# Substitutions in a Minibinder Against a CarD Family Transcriptional Regulator

The target is a CarD family transcriptional regulator from the Terrabacteria group.

Target sequence: MYKIGDKVVYPNHGAGTIVGIETKTILDEKKEYYIMKLPIGEMKVMIPVDKIDKIGIRDVISEQKADEVFELLNGEKSKMSQNWNRRFRANQEKLKTGDIFEVAEVVRNLSIRDREKGLSTGEKKMLSNARQILISELVLAKDMDEESISEKMDDLFTLTEKEEQEKKEKEEKAKKAKKAKKEKKEKAEKEKEEKEEKEKKDSDS

Starting binder sequence: MKLFVDKGEIIVVVEAKEEYYVDIFKIAREIKKKNGIDKMFVLVHESDSEIDVDEFFEELKKEVKEVLKELKQ

A model of the two together, with the target as the first chain:
């Protein structure tokens, strides 16, 4: 049984705060409802008291776990399939777990990919939905407003100009090294061929 | 989708598959904000119903305008 002030998560929909229990007649049926206030937009959601256990409402993560989520968001993008269908399904599977760390991983990976390569329409929608779920829980766990959480997340995904330049320089060095290695191999092969031709000509003479 | 008014509060009742709940909440939030509505509640009943998100947005927008018009009378 939840109390006023309890911070809870509606699985796969987001987090909110219980602000009341009210009896309402909806569709000619009188029921008790928990009133859950969403942190974003001050929307209120009604949850039938008699369905609370079936829905699987859980507590919002601790502030310590929220800090761990931010550490995960600050991590490097994990490898994703180059195939759109496999990538989309893999991310869907992670979101279906309802685990906030899995949700955060999807948000991180898609946010970075969107900046680097862009996302498909389906991936943009998936990212938008996953962000809302994640932000709602972090807002309540950290007791910060939506804008502050959103900005903190976006800062983590932004490469600095210096980091981007270093990445480009490493890529250019790798390409130059490959090209130089290929040219040395081709030059050595040409020199070997030229020596063999000279030896044949000299022996014939 | 149905709108109810209870004690001056607008209640949006929607039947939908779970996959649409985030979209429903986002759309309701947007319409609440655009119309300056102070108290709006969303009640979602899980069902097999598919929702066209664009059609839902236009329908809710229309229904909210109708309700607000009646409340001014």
């Amino acid at each position: 049984m939840y109390k006023i002030g309890d911070k809870v998560v509606y699985p796969n929909h987001g987090a909110g705060t219980i602000v009341g229990i009210e009896t309402k007649t909806i569709l000619d049926e009188k029921k008790e409802y928990y009133i859950m206030k969403l942190p974003i937009g001050e929307m209120k959601v009604m949850i039938p008291v008699d369905k609370i256990d079936k829905i699987g409402i859980r507590d919002v993560i601790s502030e310590q776990k929220a800090d761990e989520v931010f550490e995960l968001l600050n991590g490097e993008k994990s490898k994703m399939s180059q195939n759109w269908n496999r990538r989309f399904r893999a991310n869907q599977e992670k979101l279906k777990t309802g685990d906030i760390f899995e949700v955060a991983e999807v948000v991180r990976n898609l946010s970075i990919r969107d900046r680097e390569k862009g996302l498909s329409t389906g991936e943009k929608k998936m990212l938008s939905n996953a962000r809302q779920i994640l932000i709602s829980e972090l807002v309540l766990a950290k007791d910060m407003d939506e804008e502050s959480i959103s900005e903190k997340m976006d800062d983590l995904f932004t490469l600095t100009e210096k980091e981007e330049q270093e990445k480009k320089e490493k890529e250019e060095k790798a390409k130059k090294a490959k090209k130089a290695k290929k040219e040395k191999k081709e030059k050595a092969e040409k020199e070997k061929e030229e020596k063999e031709e000279k030896e044949k000509k000299d022996s014939d003479s | 989708m149905k709108l109810f008014v209870d004690k001056g509060e607008i209640i949006v009742v929607v039947e939908a598959k779970e996959e649409y709940y985030v979209d429903i909440f986002k759309i309701a939030r947007e319409i609440k904000k655009k119309n300056g509505i102070d108290k709006m509640f969303v009640l979602v009943h899980e069902s097999d119903s598919e929702i066209d998100v664009d059609e839902f947005f236009e329908e809710l927008k229309k229904e909210v305008k109708e309700v607000l018009k009646e409340l001014k009378q």

Every structure and binding outcome below is computed, and none has been measured.

1. The prediction for M40→L is that binding is flat. In the binder's third strand, methionine and leucine make the same backbone hydrogen bond to target K44. That bond needs no particular side chain, which may explain the tolerance. The starting design remains the parent, the best design so far, on which each round builds.

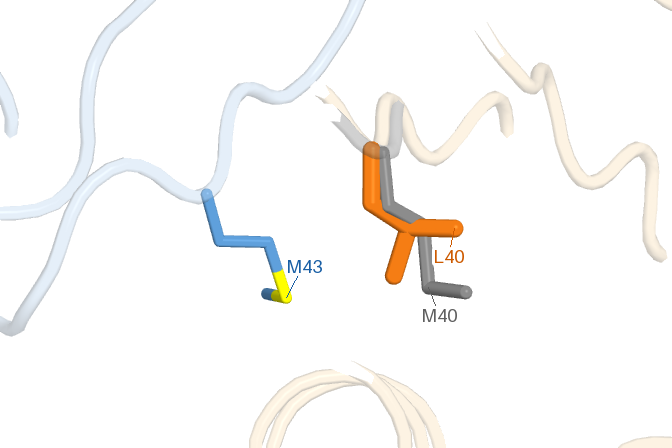
M40→L near target M43, with the old side chain gray, the new one orange and the target blue. Only one of the repeated predictions is pictured each time, with dashes for its possible hydrogen bonds; the description keeps to bonds found in a majority of the models.

2. The computed outcome of I11→W/V42→E for target engagement is a loss. In the parent, strand residue I11 rests against target K24 and M46, while binder V42 touches target M43 and pairs its backbone with target K44 and M46. The variant cannot be placed reliably on the target. Either added bulk or added charge could be responsible, and neither substitution is kept.

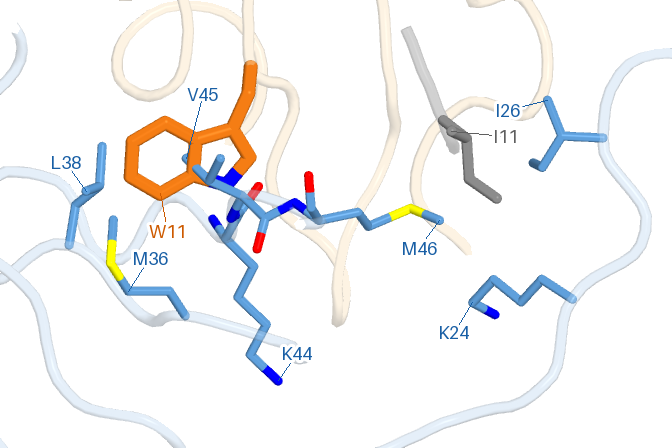
I11→W laid onto the parent's pose, near target K24, I26 and M46.

3. With K32→R, the modelled complex seems about as tightly bound. This residue of the binder's first helix keeps its contact with target M43 and adds a hydrogen bond to the backbone of target G41. The new bond brings no evident benefit, and the parent keeps lysine.

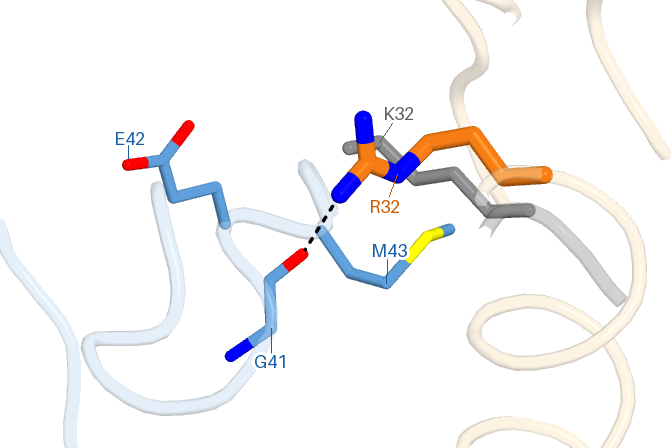
K32→R beside target G41, E42 and M43.

4. F25→W is predicted to leave binding essentially unchanged. From the first helix, either ring lies against target H13, L38 and V45. Tryptophan also reaches target Y10, and binder Y21 and V22 gain contacts with target Y10 and H13, respectively. The site appears to accept a larger ring without rewarding it, so F25 stays.

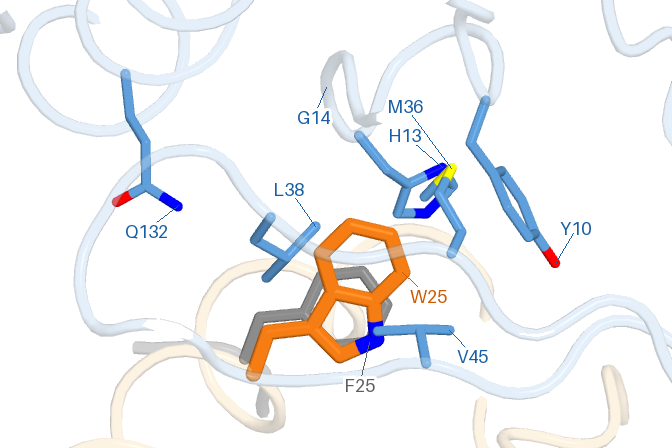
F25→W among target Y10, H13, L38 and V45.

5. For V22→H, predicted binding is flat. Valine, in the first helix, touches target N129 and I133, whereas histidine touches N129 and hydrogen bonds to target Q132. Binder K26 meanwhile loses its bond to N129 and its packing against Q132. Gains and losses may cancel, and the parent stands.

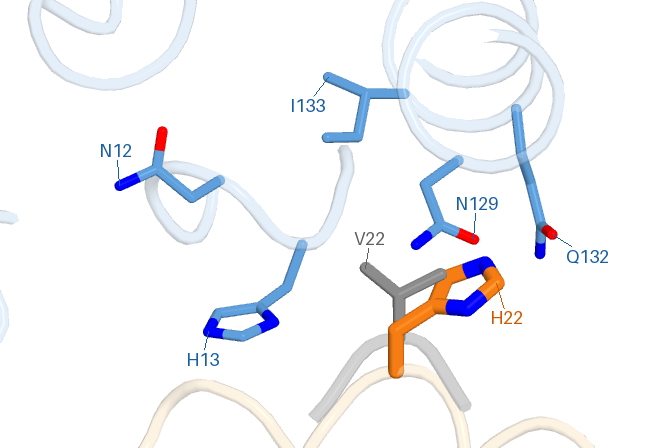
V22→H near target N129, Q132 and I133.

6. The expected result of D6→Q/V42→E is a loss of engagement. Glutamine removes the charge behind the salt bridge from the binder's first strand to target K24, but the variant has no dependable pose to inspect. Both variants carrying E42 fare worse, suggesting that a carboxylate is costly where the strands pair, although it is never tested alone. The parent is retained.

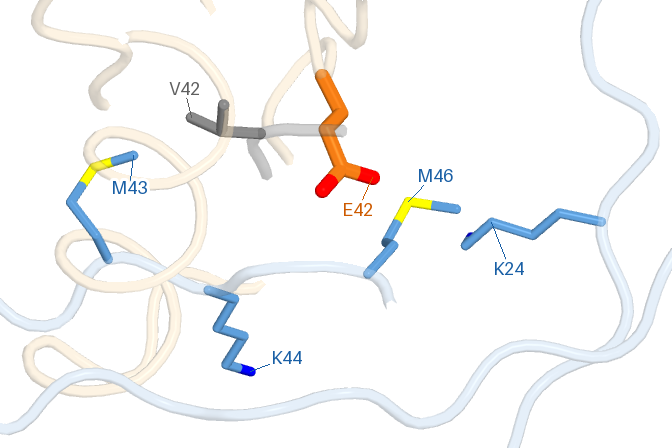
V42→E laid onto the parent's pose, near target M43, K44 and M46.

7. With V22→P, the predicted complex seems about as tight as before. Proline keeps the contact with target N129 but not I133, and binder K26 loses its interactions with target S128, N129 and Q132. These contacts with the target helix thus appear to contribute little. Valine stays.

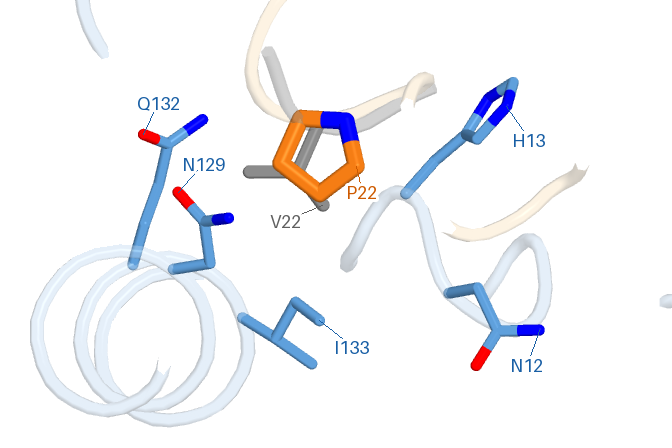
V22→P near target N129, Q132 and I133.

8. R29→I is predicted to strengthen binding greatly. Both side chains extend from the first helix to target I40, G41 and M43, and binder D23 gains a hydrogen bond to target N129. Isoleucine is a reasonable match for this largely nonpolar loop, but such similar contacts do not explain so large a gain. The variant becomes the parent.

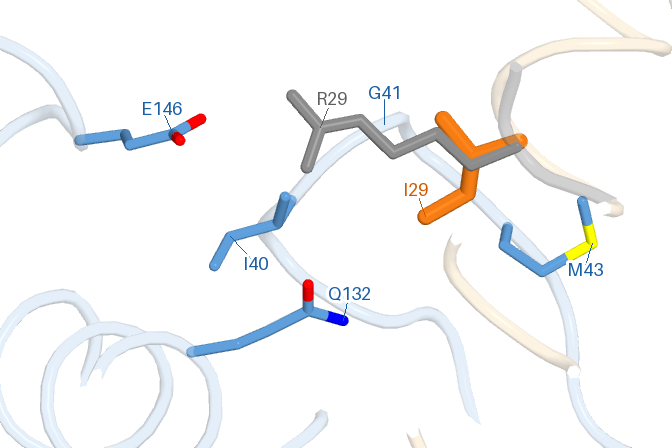
R29→I beside target I40, G41 and M43.

9. The prediction for V44→Y is that binding is up. Valine, in the third strand, has no consistent contact with the target. Tyrosine reaches target Y10, H13 and V45 and hydrogen bonds to H13, so its length and polar tip probably engage a previously underused surface. Elsewhere, binder I11 gains target I26 and binder F25 gains target M43, while binder K26, A28 and I29 each give up some contact. Y44 joins I29 in the parent.

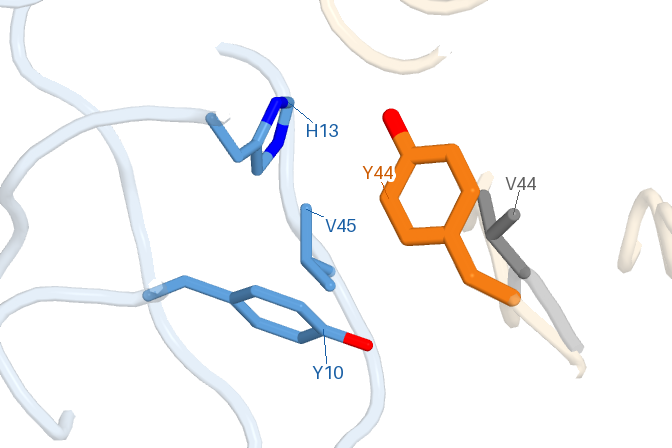
V44→Y with target Y10, H13 and V45.

10. The computed outcome of Y44→L is a large loss of engagement. Leucine holds none of tyrosine's contacts, and binder F25 also parts from target H13 and M43. Hydrophobicity alone seems insufficient here, since leucine, like valine, has neither the reach nor a hydrogen-bonding group. The parent keeps Y44.

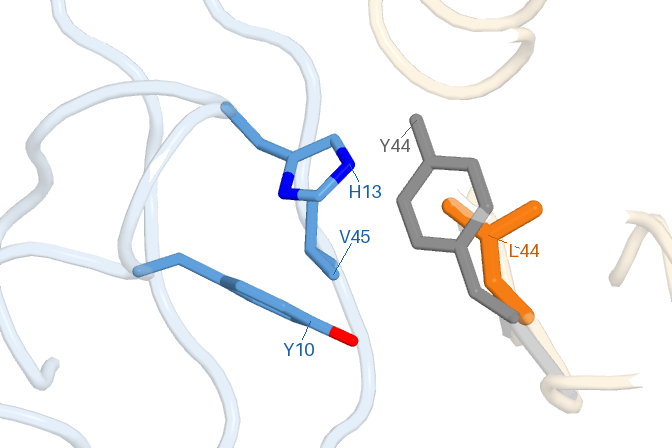
Y44→L with target Y10, H13 and V45.

11. With V53→L, the modelled complex seems about as tightly bound. Either residue, in the binder's second helix, only grazes target K125. The position is probably too peripheral for this small change to matter, and it is not carried forward.

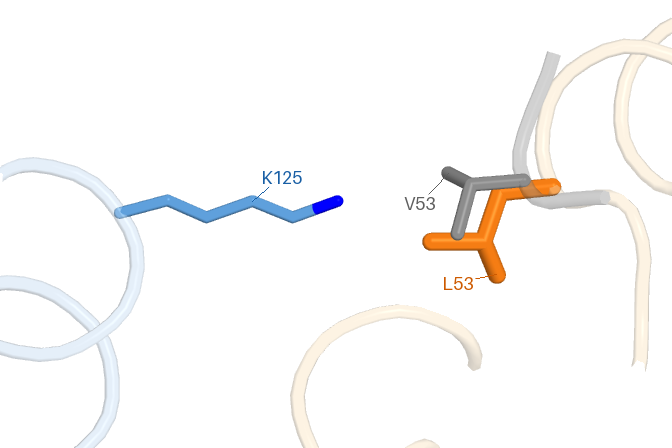
V53→L near target K125.

12. I29→M/Y44→L is predicted to weaken binding greatly. Methionine keeps the contact with target M43 but loses G41, while leucine only brushes target Y10 and H13. Binder F25 and M40 also lose their packing against target M43. Because Y44→L alone gives a large loss, it could account for this result without any harm from methionine. Neither is kept.

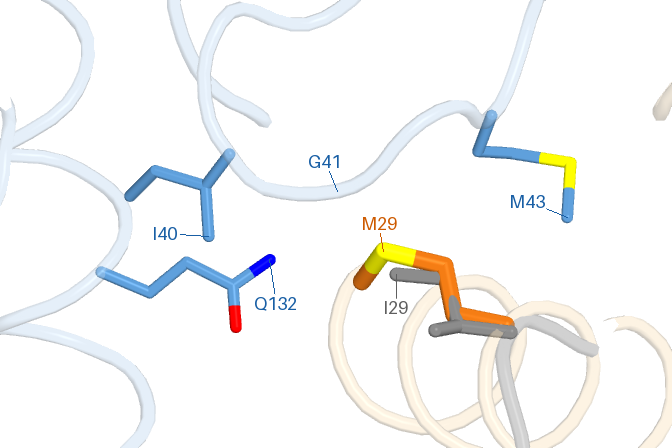
I29→M beside target I40, G41 and M43.

13. For I29→R, predicted binding is flat. The restored arginine lies against target M43 and now hydrogen bonds to target Q132 and the backbone of target I40. This reversal does not undo the gain of round 8, perhaps because those bonds compensate or because binder Y44 now steadies the interface. A substitution's value can depend on its background. The parent keeps I29.

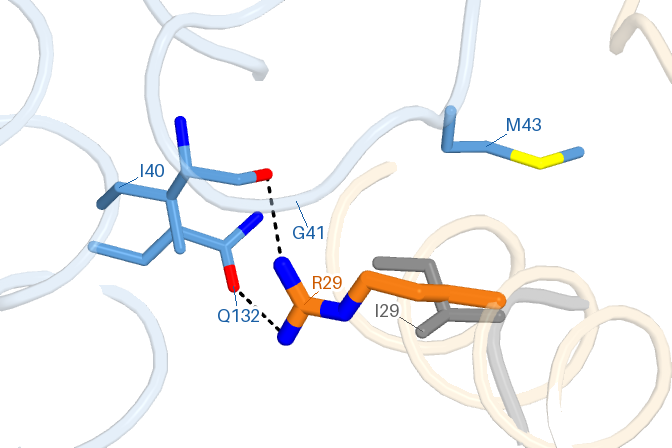
I29→R near target I40, M43 and Q132.

14. The expected result of I29→H is no appreciable change in engagement. Histidine meets target G41 and M43 just as isoleucine does. With Y44 present, binder position 29 appears to accept quite different side chains, all of which touch target M43. The parent is unchanged.

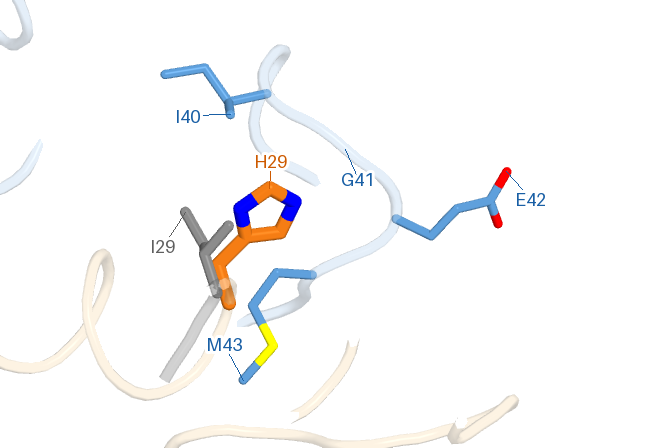
I29→H beside target G41 and M43.

15. With Y44→F, the predicted complex seems more loosely bound. Removing the hydroxyl removes the hydrogen bond to target H13, and the ring retains only a glancing contact with target V45. Among other shifts, binder E18 moves from target N12 to H13, and binder Y21 loses target Y10. The hydroxyl probably helps seat the ring, and tyrosine stays.

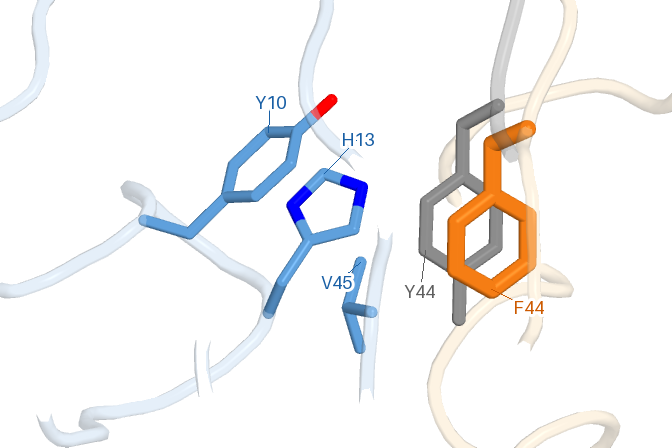
Y44→F with target Y10, H13 and V45.

16. F25→I/F41→A is predicted to strengthen binding. In the first helix, I25 keeps target L38 but gives up H13, M43 and V45. In the third strand, A41 keeps target K44 and M46 but gives up I35. Binder A28 and I29 gain target M43 and I40, respectively, while binder E18 and Y21 shift as in round 15. Smaller side chains may let the helix settle against the target loop, but neither substitution can be credited alone. Both enter the parent.

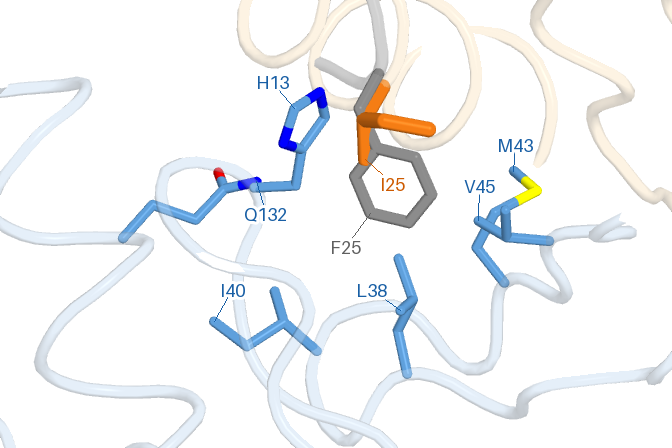
F25→I among target H13, L38, M43 and V45.

17. The prediction for E9→L is that binding is flat. In the parent, this second-strand glutamate only skims target K24 and K44. Leucine skims K24 alone, and binder V42 loses its packing against target M43. Neither residue at position 9 seems engaged enough to matter, so the parent stands.

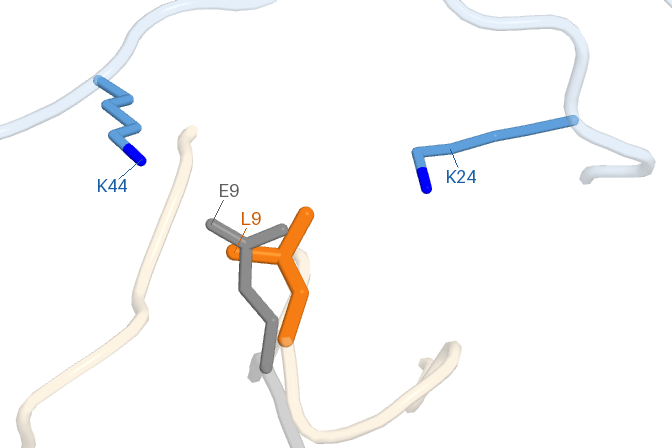
E9→L near target K24 and K44.

The best design carries F25→I/R29→I/F41→A/V44→Y and is predicted to bind far better than the start.

Final binder sequence: MKLFVDKGEIIVVVEAKEEYYVDIIKIAIEIKKKNGIDKMAVLYHESDSEIDVDEFFEELKKEVKEVLKELKQ

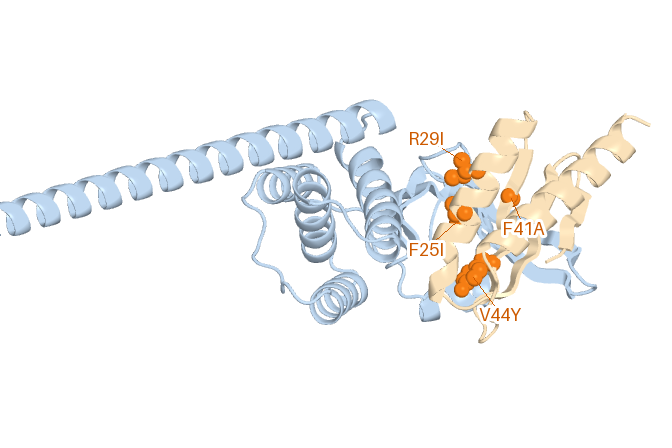
The final complex, with the target pale blue, the binder pale orange and the side chains that differ from the start as orange spheres.

The predictions favor a binder that pairs a strand with target K44 through M46 and lays a helix against the neighboring loop. Binder V42 supplies the backbone pairing, and nonpolar I11 and L43 cover target I26 and M46, with a salt bridge from binder D6 to target K24 alongside. On the binder helix, aliphatic I25, A28 and I29 meet the patch formed by target L38, I40 and M43. Isoleucine at binder position 25 and alanine at 41 are favored as a pair over phenylalanines. Isoleucine is preferred at 29, though arginine and histidine do about as well once Y44 is present.

At binder position 44, the predictions favor tyrosine over valine, leucine and phenylalanine, apparently for its ring and its hydrogen bond to target H13. That case rests on rounds 9, 10 and 15, since Y44 is not among the clear contacts in the final model. The predictions argue against removing its hydroxyl and against glutamate at binder position 42, at least alongside I11→W or D6→Q. They offer little reward for the substitutions tried at binder positions 9, 22, 32, 40 and 53.